A protein surface that mixes oily and charged side chains poses a chemical problem: a binder has to cover the hydrophobic groups without cutting the charges off from both water and a partner. The site considered here, on a winged helix-turn-helix transcriptional regulator from Enterobacteriaceae, is such a mixture, carried mostly on helices.

The target sequence is: MAEGAKILGDRWVLLILREAFYGVTRFETMQTHTHITRQTLTTRLKTMTEMGLLRKVPYREAGARERYEYVLTDKS

The starting design, an 85-residue minibinder, is: NEEDLRILLEILKFFAKRNPGSKAGRIARKLSRKIEKILNSGDFSIKDLKTILKLLEELAKIAPKSKLFKFLLKVFKSMLKEMQQ

Modelled complex:
Amino acid sequence: MAEGAKILGDRWVLLILREAFYGVTRFETMQTHTHITRQTLTTRLKTMTEMGLLRKVPYREAGARERYEYVLTDKS
Amino acid sequence: NEEDLRILLEILKFFAKRNPGSKAGRIARKLSRKIEKILNSGDFSIKDLKTILKLLEELAKIAPKSKLFKFLLKVFKSMLKEMQQ
Repeated sequence: MAEGAKILGDRWVLLILREAFYGVTRFETMQTHTHITRQTLTTRLKTMTEMGLLRKVPYREAGARERYEYVLTDKS
Repeated sequence: NEEDLRILLEILKFFAKRNPGSKAGRIARKLSRKIEKILNSGDFSIKDLKTILKLLEELAKIAPKSKLFKFLLKVFKSMLKEMQQ
């Protein structure tokens, strides 16, 4: 069994990190800026949250259903 | 590969700007200058990648609570592995 694909998502995580450093927190904005597929972006945000690079923050606009933002965890 | 360096450069500049007097900030600026030189020359080699990894390892030691540098180290170790094929 060959599992050589495990590393292939790391470029996309770098792109997401760049977005987060520039203050982008919302899924759809990240997708528009990076052109990452919805499926890949979903997977990478989940992984980055589990690793502790991002935290998932609920937000709500008036009259809208609850949504989530992804915010850098502060380090330095 | 070159785009990954540009992303790393942006992250390091942000970090250095927020930590101007610290040892980690000084190393981040050193790494930023190395990356700028690579990008300006257009040559990105395995030797350059190993230099970047060495400086990232140093940053991770100095800021052990930082998940950012440990993560960046992982990413660029994966890149080195791919380039050596």

Nothing here has been assayed; structures and binding effects alike are a model's predictions. Each mutant is made from, and compared with, the current lead, which at first is the starting design.

True or false: the binder mutant p.Leu72Tyr is predicted to outperform the current lead.

Result: False, it is predicted to underperform. Leu72, in the binder's helix 4, only grazes target Leu14, and with tyrosine there the binder cannot be placed reliably. A larger, more polar side chain may disturb local packing, but no contacts are available to confirm that.

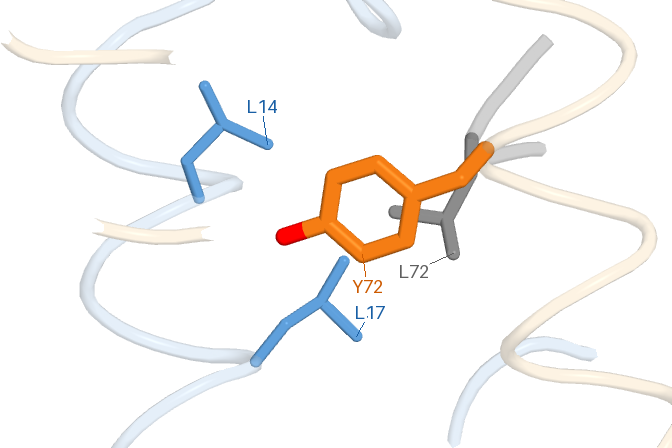
Close-up of p.Leu72Tyr, with the old side chain in gray, the new one in orange, and target Leu14 and Leu17 in blue. Throughout, dashed lines are the polar contacts of just the one model drawn; the text goes by what most predictions agree on, which may be fewer bonds.

Up, down or flat: how does p.Asn19Gly affect predicted binding?

Result: Flat. Neither asparagine nor glycine at this binder loop position keeps a steady hold on the target. Contacts appear elsewhere, including a salt bridge from binder Glu3 to target Arg11, without a net benefit. A tie leaves the current lead in place.

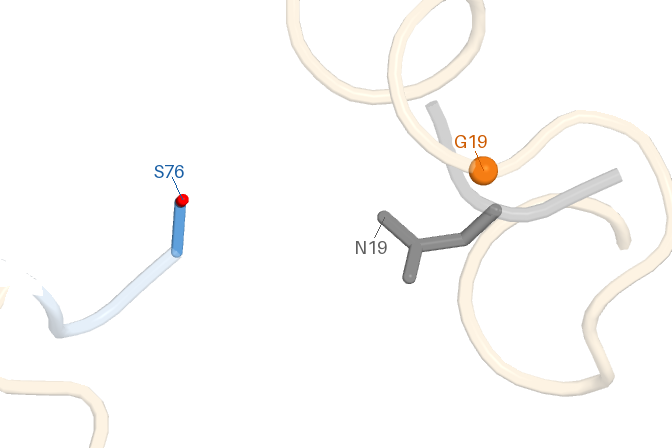
The p.Asn19Gly substitution, with target Ser76.

How does p.Ile11Leu together with p.Leu68Arg look for binding?

Result: Poor; predicted binding deteriorates. In the current lead, Ile11 of helix 1 rests against target Leu17 and Phe21, and Leu68 of helix 4 meets the same phenylalanine. The mutant has no dependable docking position. Reshaping one hydrophobic contact or charging the other could be responsible.

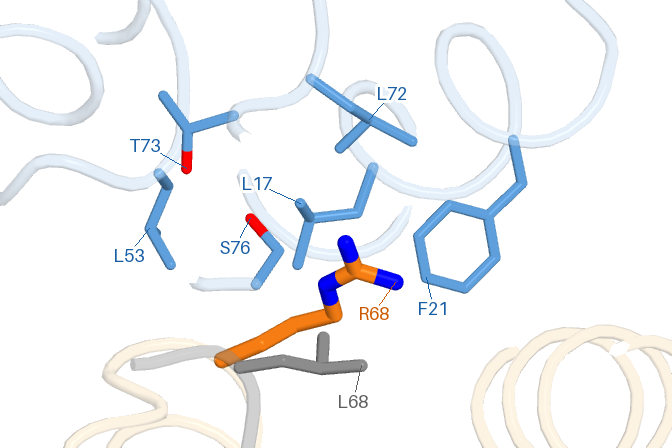
The p.Leu68Arg substitution, with target residues including Leu17, Phe21 and Leu53.

Would you expect p.Asp4Asn with p.Phe76Gly to make a better or a worse binder?

Result: Neither; the prediction stays comparable. Binder Asp4, in helix 1, forms a salt bridge with target Arg11, and both it and binder Phe76, in helix 4, touch target Leu14. The mutant's placement is uncertain, so the tie is weak evidence that these contacts are dispensable.

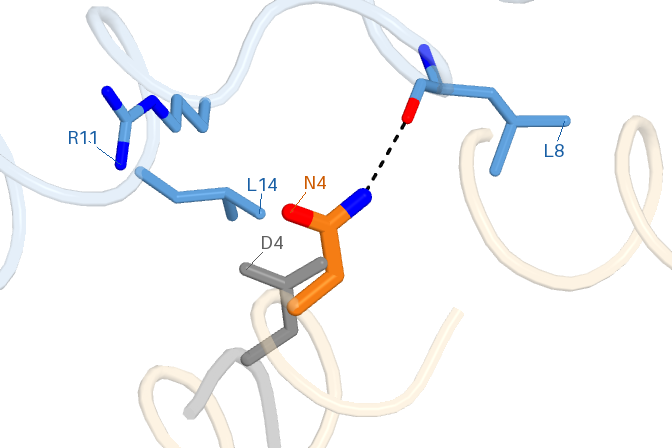
The p.Asp4Asn substitution, with target Leu8, Arg11 and Leu14.

Does p.Ile7Leu improve predicted binding?

Result: No, it is roughly neutral. At this position in the binder's helix 1, either isomer lies against target Leu14, Leu15 and Arg18. Moving the branch along the side chain apparently matters little when the same surface stays covered.

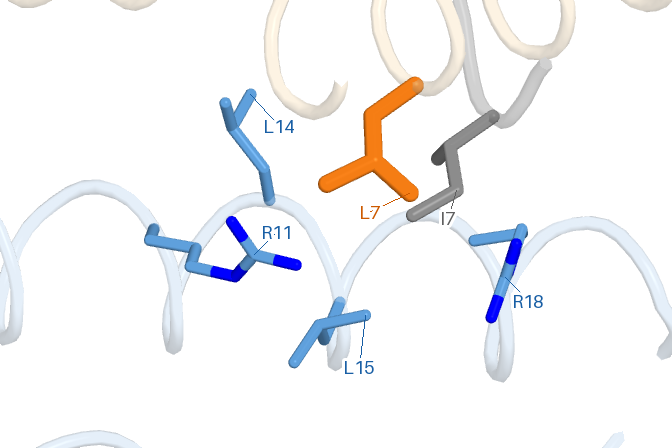
The p.Ile7Leu substitution, with target Arg11, Leu14, Leu15 and Arg18.

How does the mutant combining p.Asp4Ser and p.Phe71Ser stack up against the current lead?

Result: Roughly level in predicted binding. Binder Phe71, in helix 4, sits among target Val13, Leu17, Met51 and Leu53. Serines can reproduce neither that broad hydrophobic contact nor the salt bridge of binder Asp4, and the mutant yields no trustworthy pose. The contacts leave this tie unexplained.

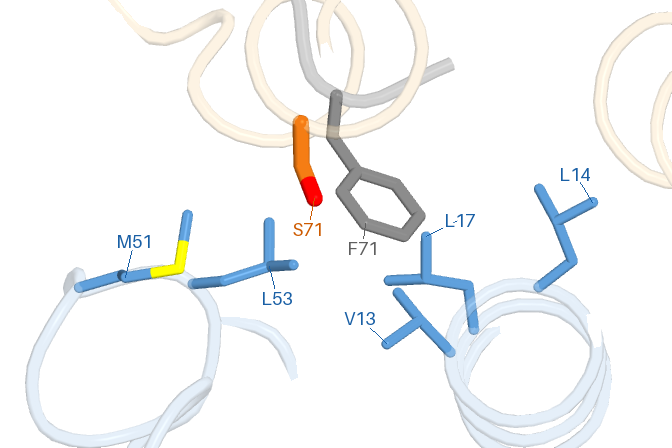
The p.Phe71Ser substitution, with target Val13, Leu14, Leu17, Met51 and Leu53.

True or false: p.Val75Ile is predicted to bind better than the current lead.

Result: False, the two tie. The larger side chain in binder helix 4 keeps its contact with target Leu14 and also reaches target Ile7. Meanwhile the binder's own Ile7 loses touch with target Arg18, so gain and loss may cancel.

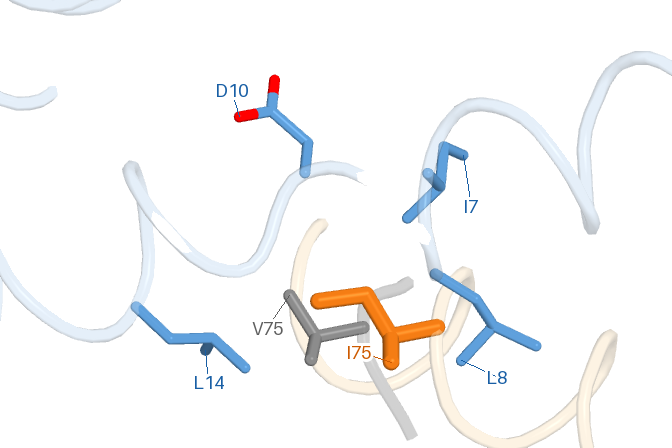
The p.Val75Ile substitution, with target Ile7, Leu8, Asp10 and Leu14.

Does predicted binding go up, go down or stay flat with p.Phe15Tyr?

Result: Flat. Binder Phe15, in helix 1, has no persistent target contact, and tyrosine merely brushes target Phe21. The binder shifts and its Glu3 pairs with target Arg11, but the added hydroxyl finds no evident role.

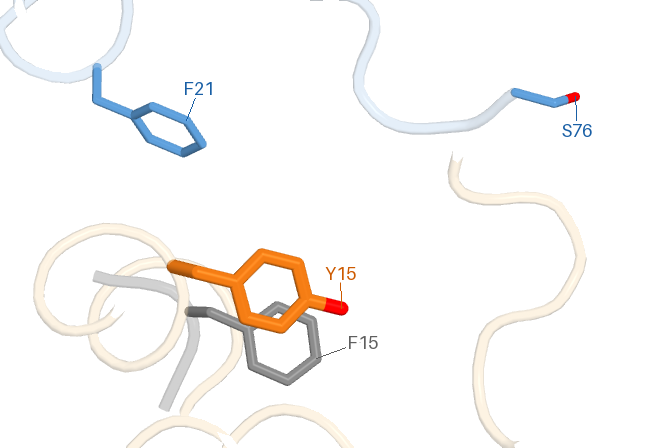
The p.Phe15Tyr substitution, with target Phe21 and Ser76.

How does p.Glu82Gln look for binding?

Result: Unremarkable, with predicted binding unchanged. Neither the acid nor the amide, near the end of binder helix 4, engages the target consistently, which probably explains why removing the charge matters so little.

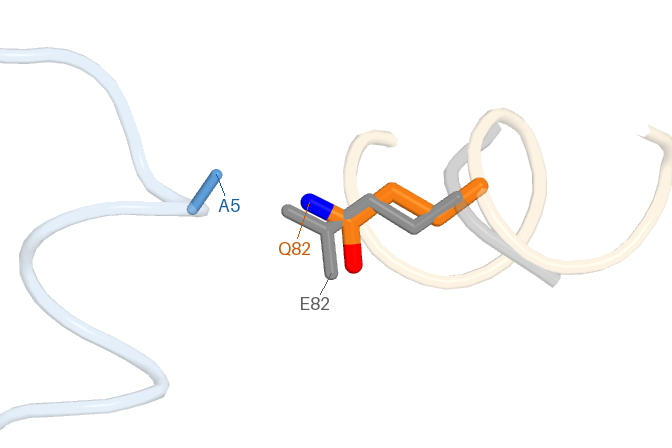
The p.Glu82Gln substitution, with target Ala5 and the old binder laid onto the new pose.

Would you judge that p.Asp4Ile makes a better or a worse binder?

Result: A better binder, by prediction, and it becomes the current lead. Aspartate touches target Leu14 and pairs with target Arg11; isoleucine instead meets target Ile7 in a shifted pose. Binder Glu3 takes over the salt bridge, and binder Phe71 reaches target Asp10. The Glu3 bridge also appears in neutral mutants, so the likelier cause is hydrophobic packing at position 4, which neither asparagine nor serine could offer.

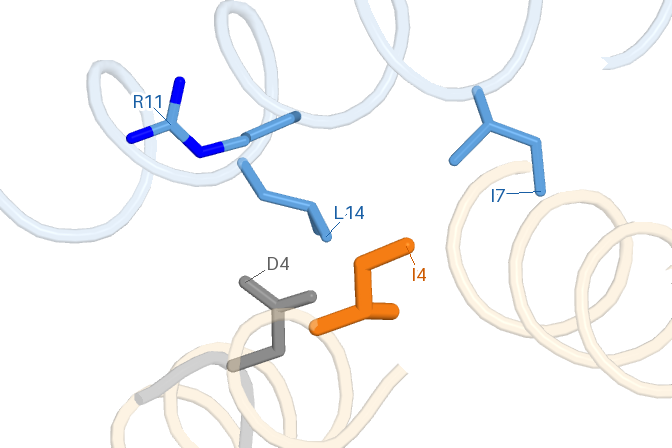
The p.Asp4Ile substitution, with target Ile7, Arg11 and Leu14.

Does p.Leu68Lys improve modelled binding?

Result: No, it is about neutral. Binder Leu68 now touches target Leu17 and Phe21. Lysine keeps the Phe21 contact and reaches target Asp74, making a salt bridge and a hydrogen bond to its backbone. However, binder positions 68 and 11 both let go of target Leu17, so the polar gains may only offset losses.

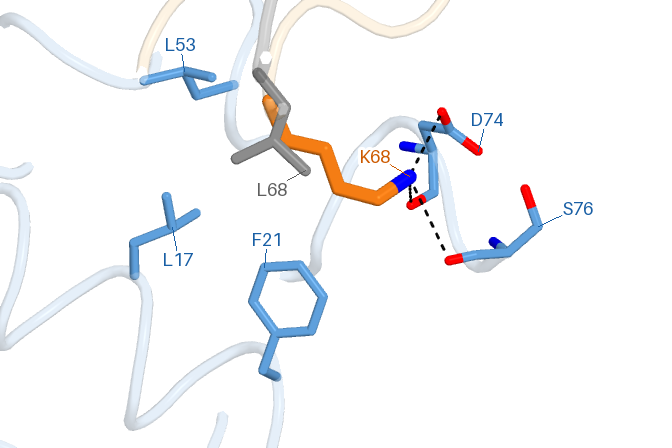
The p.Leu68Lys substitution, with target residues including Leu17, Phe21 and Asp74.

How does p.Lys67Phe combined with p.Lys74Asp compare with the current lead?

Result: Behind it in predicted binding. Both positions lie in binder helix 4. Position 67 trades target Gly52 for Thr73 and Lys75, while position 74, formerly close to the like charge of target Lys6, meets target Leu8. The pose moves, and binder Glu10 loses its hydrogen bond to target Tyr22. The rearrangement may be the cost, though neither substitution can be blamed alone.

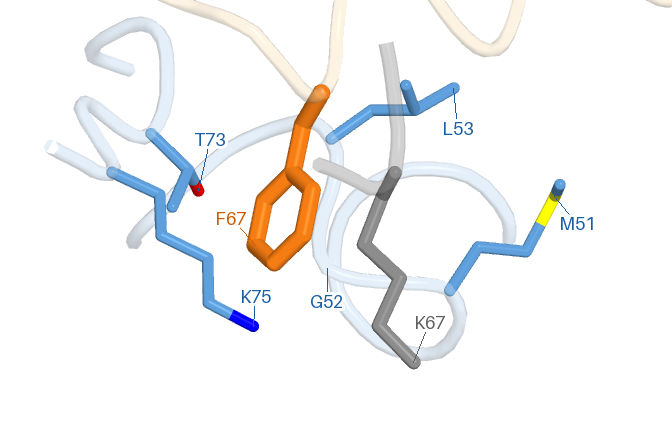
The p.Lys67Phe substitution, with target residues including Gly52, Thr73 and Lys75.

True or false: p.Lys74Tyr is expected to outperform the current lead.

Result: False, it is expected to underperform. Tyrosine removes the apparent repulsion from target Lys6, but only skims that residue and target Asp10, and binder Ile11 loses target Leu17. These contacts do not fully explain the decline. Like charges near each other are evidently not reason enough to replace a residue.

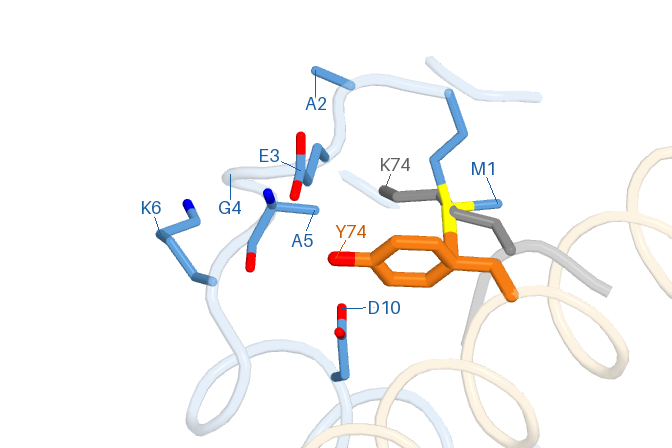
The p.Lys74Tyr substitution, with target residues including Glu3, Lys6 and Asp10.

Up, down or flat: what do p.Asn19Arg and p.Ser78Arg together do to predicted binding?

Result: Up, and both are carried forward. Binder Ser78, in helix 4, makes only glancing contacts, whereas arginine lies against target Lys6 and forms a salt bridge with target Asp10. In the binder's loop, position 19 exchanges contact with target Ser76 for a light touch on target Asp74. The new salt bridge is a plausible cause, but neither substitution is tested alone.

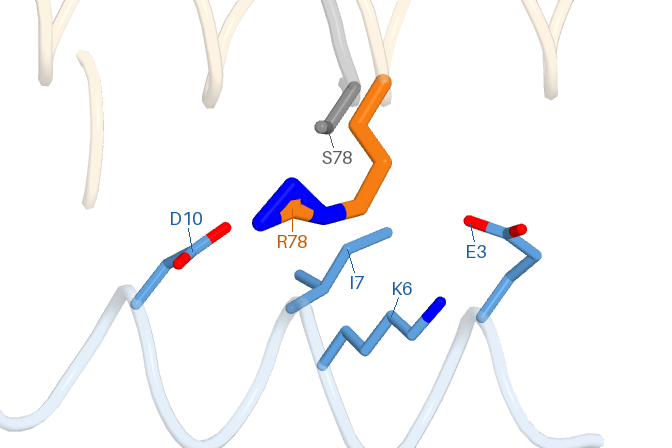
The p.Ser78Arg substitution, with target Glu3, Lys6, Ile7 and Asp10.

How does p.Phe14Ile look for binding?

Result: Promising: predicted binding improves, and this mutant becomes the current lead. In binder helix 1, either side chain contacts target Phe21 and Tyr22. With isoleucine, binder Ile11 regains target Leu17, and binder Arg18 hydrogen-bonds to the backbone of target Phe21. The smaller side chain may let its neighbours settle closer.

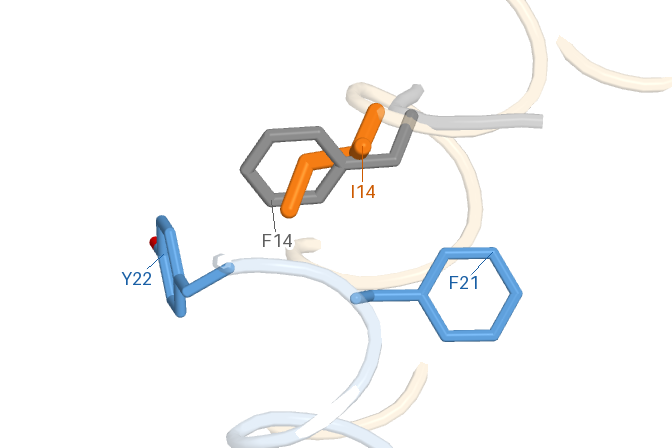
The p.Phe14Ile substitution, with target Phe21 and Tyr22.

Would you say p.Glu10Gln gives a better or a worse binder?

Result: Neither; computed binding stays comparable. Binder Glu10, in helix 1, makes a salt bridge to target Arg18 and a hydrogen bond to target Tyr22. Glutamine gives these up but still lies against that arginine and hydrogen-bonds to it, which may suffice, even though binder Arg19 and Ser66 lose their bonds to target Asp74.

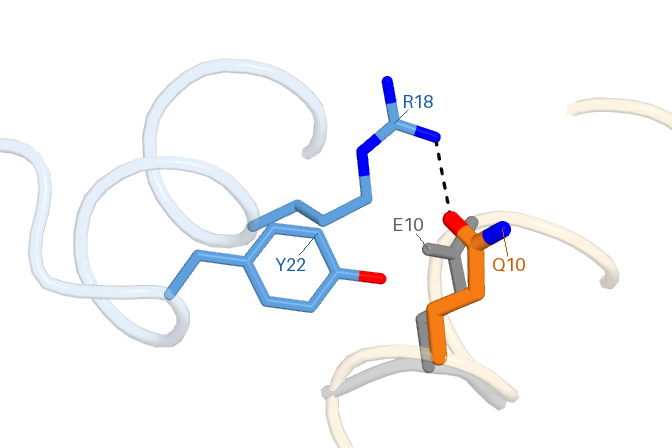
The p.Glu10Gln substitution, with target Arg18 and Tyr22.

Does p.Glu82Lys improve predicted binding?

Result: No, it is roughly neutral. Binder Glu82 now touches target Glu3, and lysine touches target Ile7 instead, forming no salt bridge. Taken with the earlier glutamine, this suggests a peripheral position that is indifferent to charge.

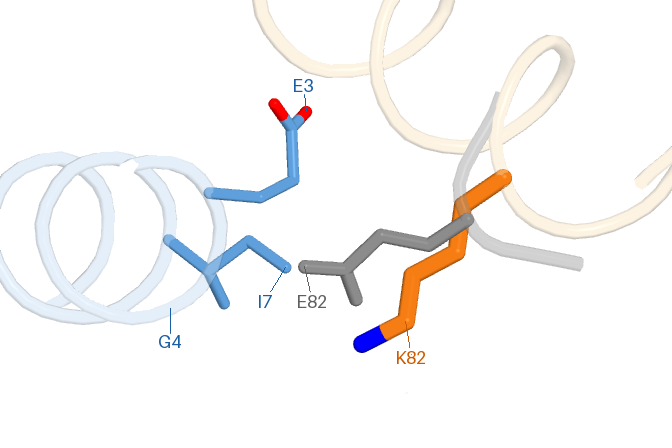
The p.Glu82Lys substitution, with target Glu3, Gly4 and Ile7.

How does p.Ile11Tyr stack up against the current lead?

Result: Far behind it in predicted binding. Binder Ile11 nestles among target Leu17, Arg18 and Phe21, and tyrosine retains only Phe21. Binder Arg18 and Arg19 also lose their hydrogen bonds to the target backbone. The bulky ring probably fits poorly and holds this part of the binder away.

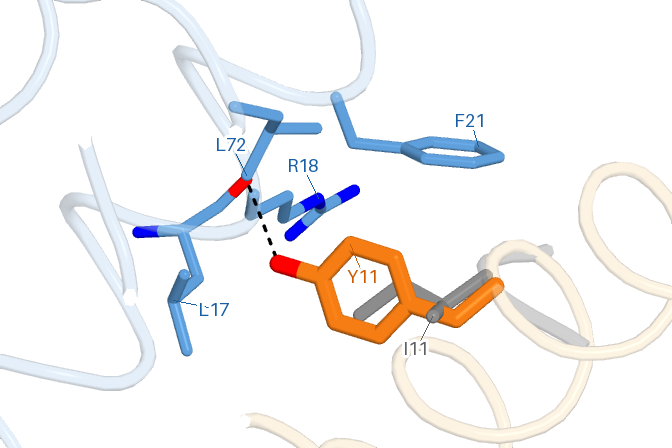
The p.Ile11Tyr substitution, with target Leu17, Arg18, Phe21 and Leu72 and the old binder laid onto the new pose.

The best design overall carries p.Asp4Ile, p.Phe14Ile, p.Asn19Arg and p.Ser78Arg. It is predicted to bind far better than the starting design, with a confidently modelled interface.

Its sequence is: NEEILRILLEILKIFAKRRPGSKAGRIARKLSRKIEKILNSGDFSIKDLKTILKLLEELAKIAPKSKLFKFLLKVFKRMLKEMQQ

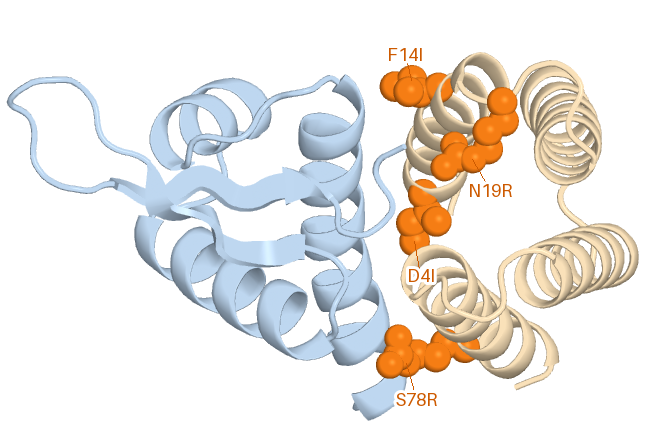
The whole final complex, with the target in pale blue, the binder in pale orange, and side chains that differ from the start as orange spheres.

For this target, the predictions favor a hydrophobic face built from binder helices 1 and 4. Helix 1 is well served by isoleucines at positions 4, 7, 11 and 14, covering the target helix from Leu14 to Tyr22, with leucine equally acceptable at 7. From helix 4, binder Leu68 meets target Phe21 and binder Phe71 spans the patch around target Val13, Leu17, Met51 and Leu53, although neither is shown to be essential.

Around that face, the predictions favor long polar side chains with partners: binder Glu3 with target Arg11, glutamate or glutamine at binder position 10 with target Arg18, and the jointly introduced binder Arg19 and Arg78 with target Asp74 and Asp10, respectively. They disfavor tyrosine at binder positions 72, 74 and above all 11, as well as p.Ile11Leu with p.Leu68Arg and p.Lys67Phe with p.Lys74Asp. An added contact often leaves predicted binding unchanged, so each side chain is best judged by its effect on the whole interface.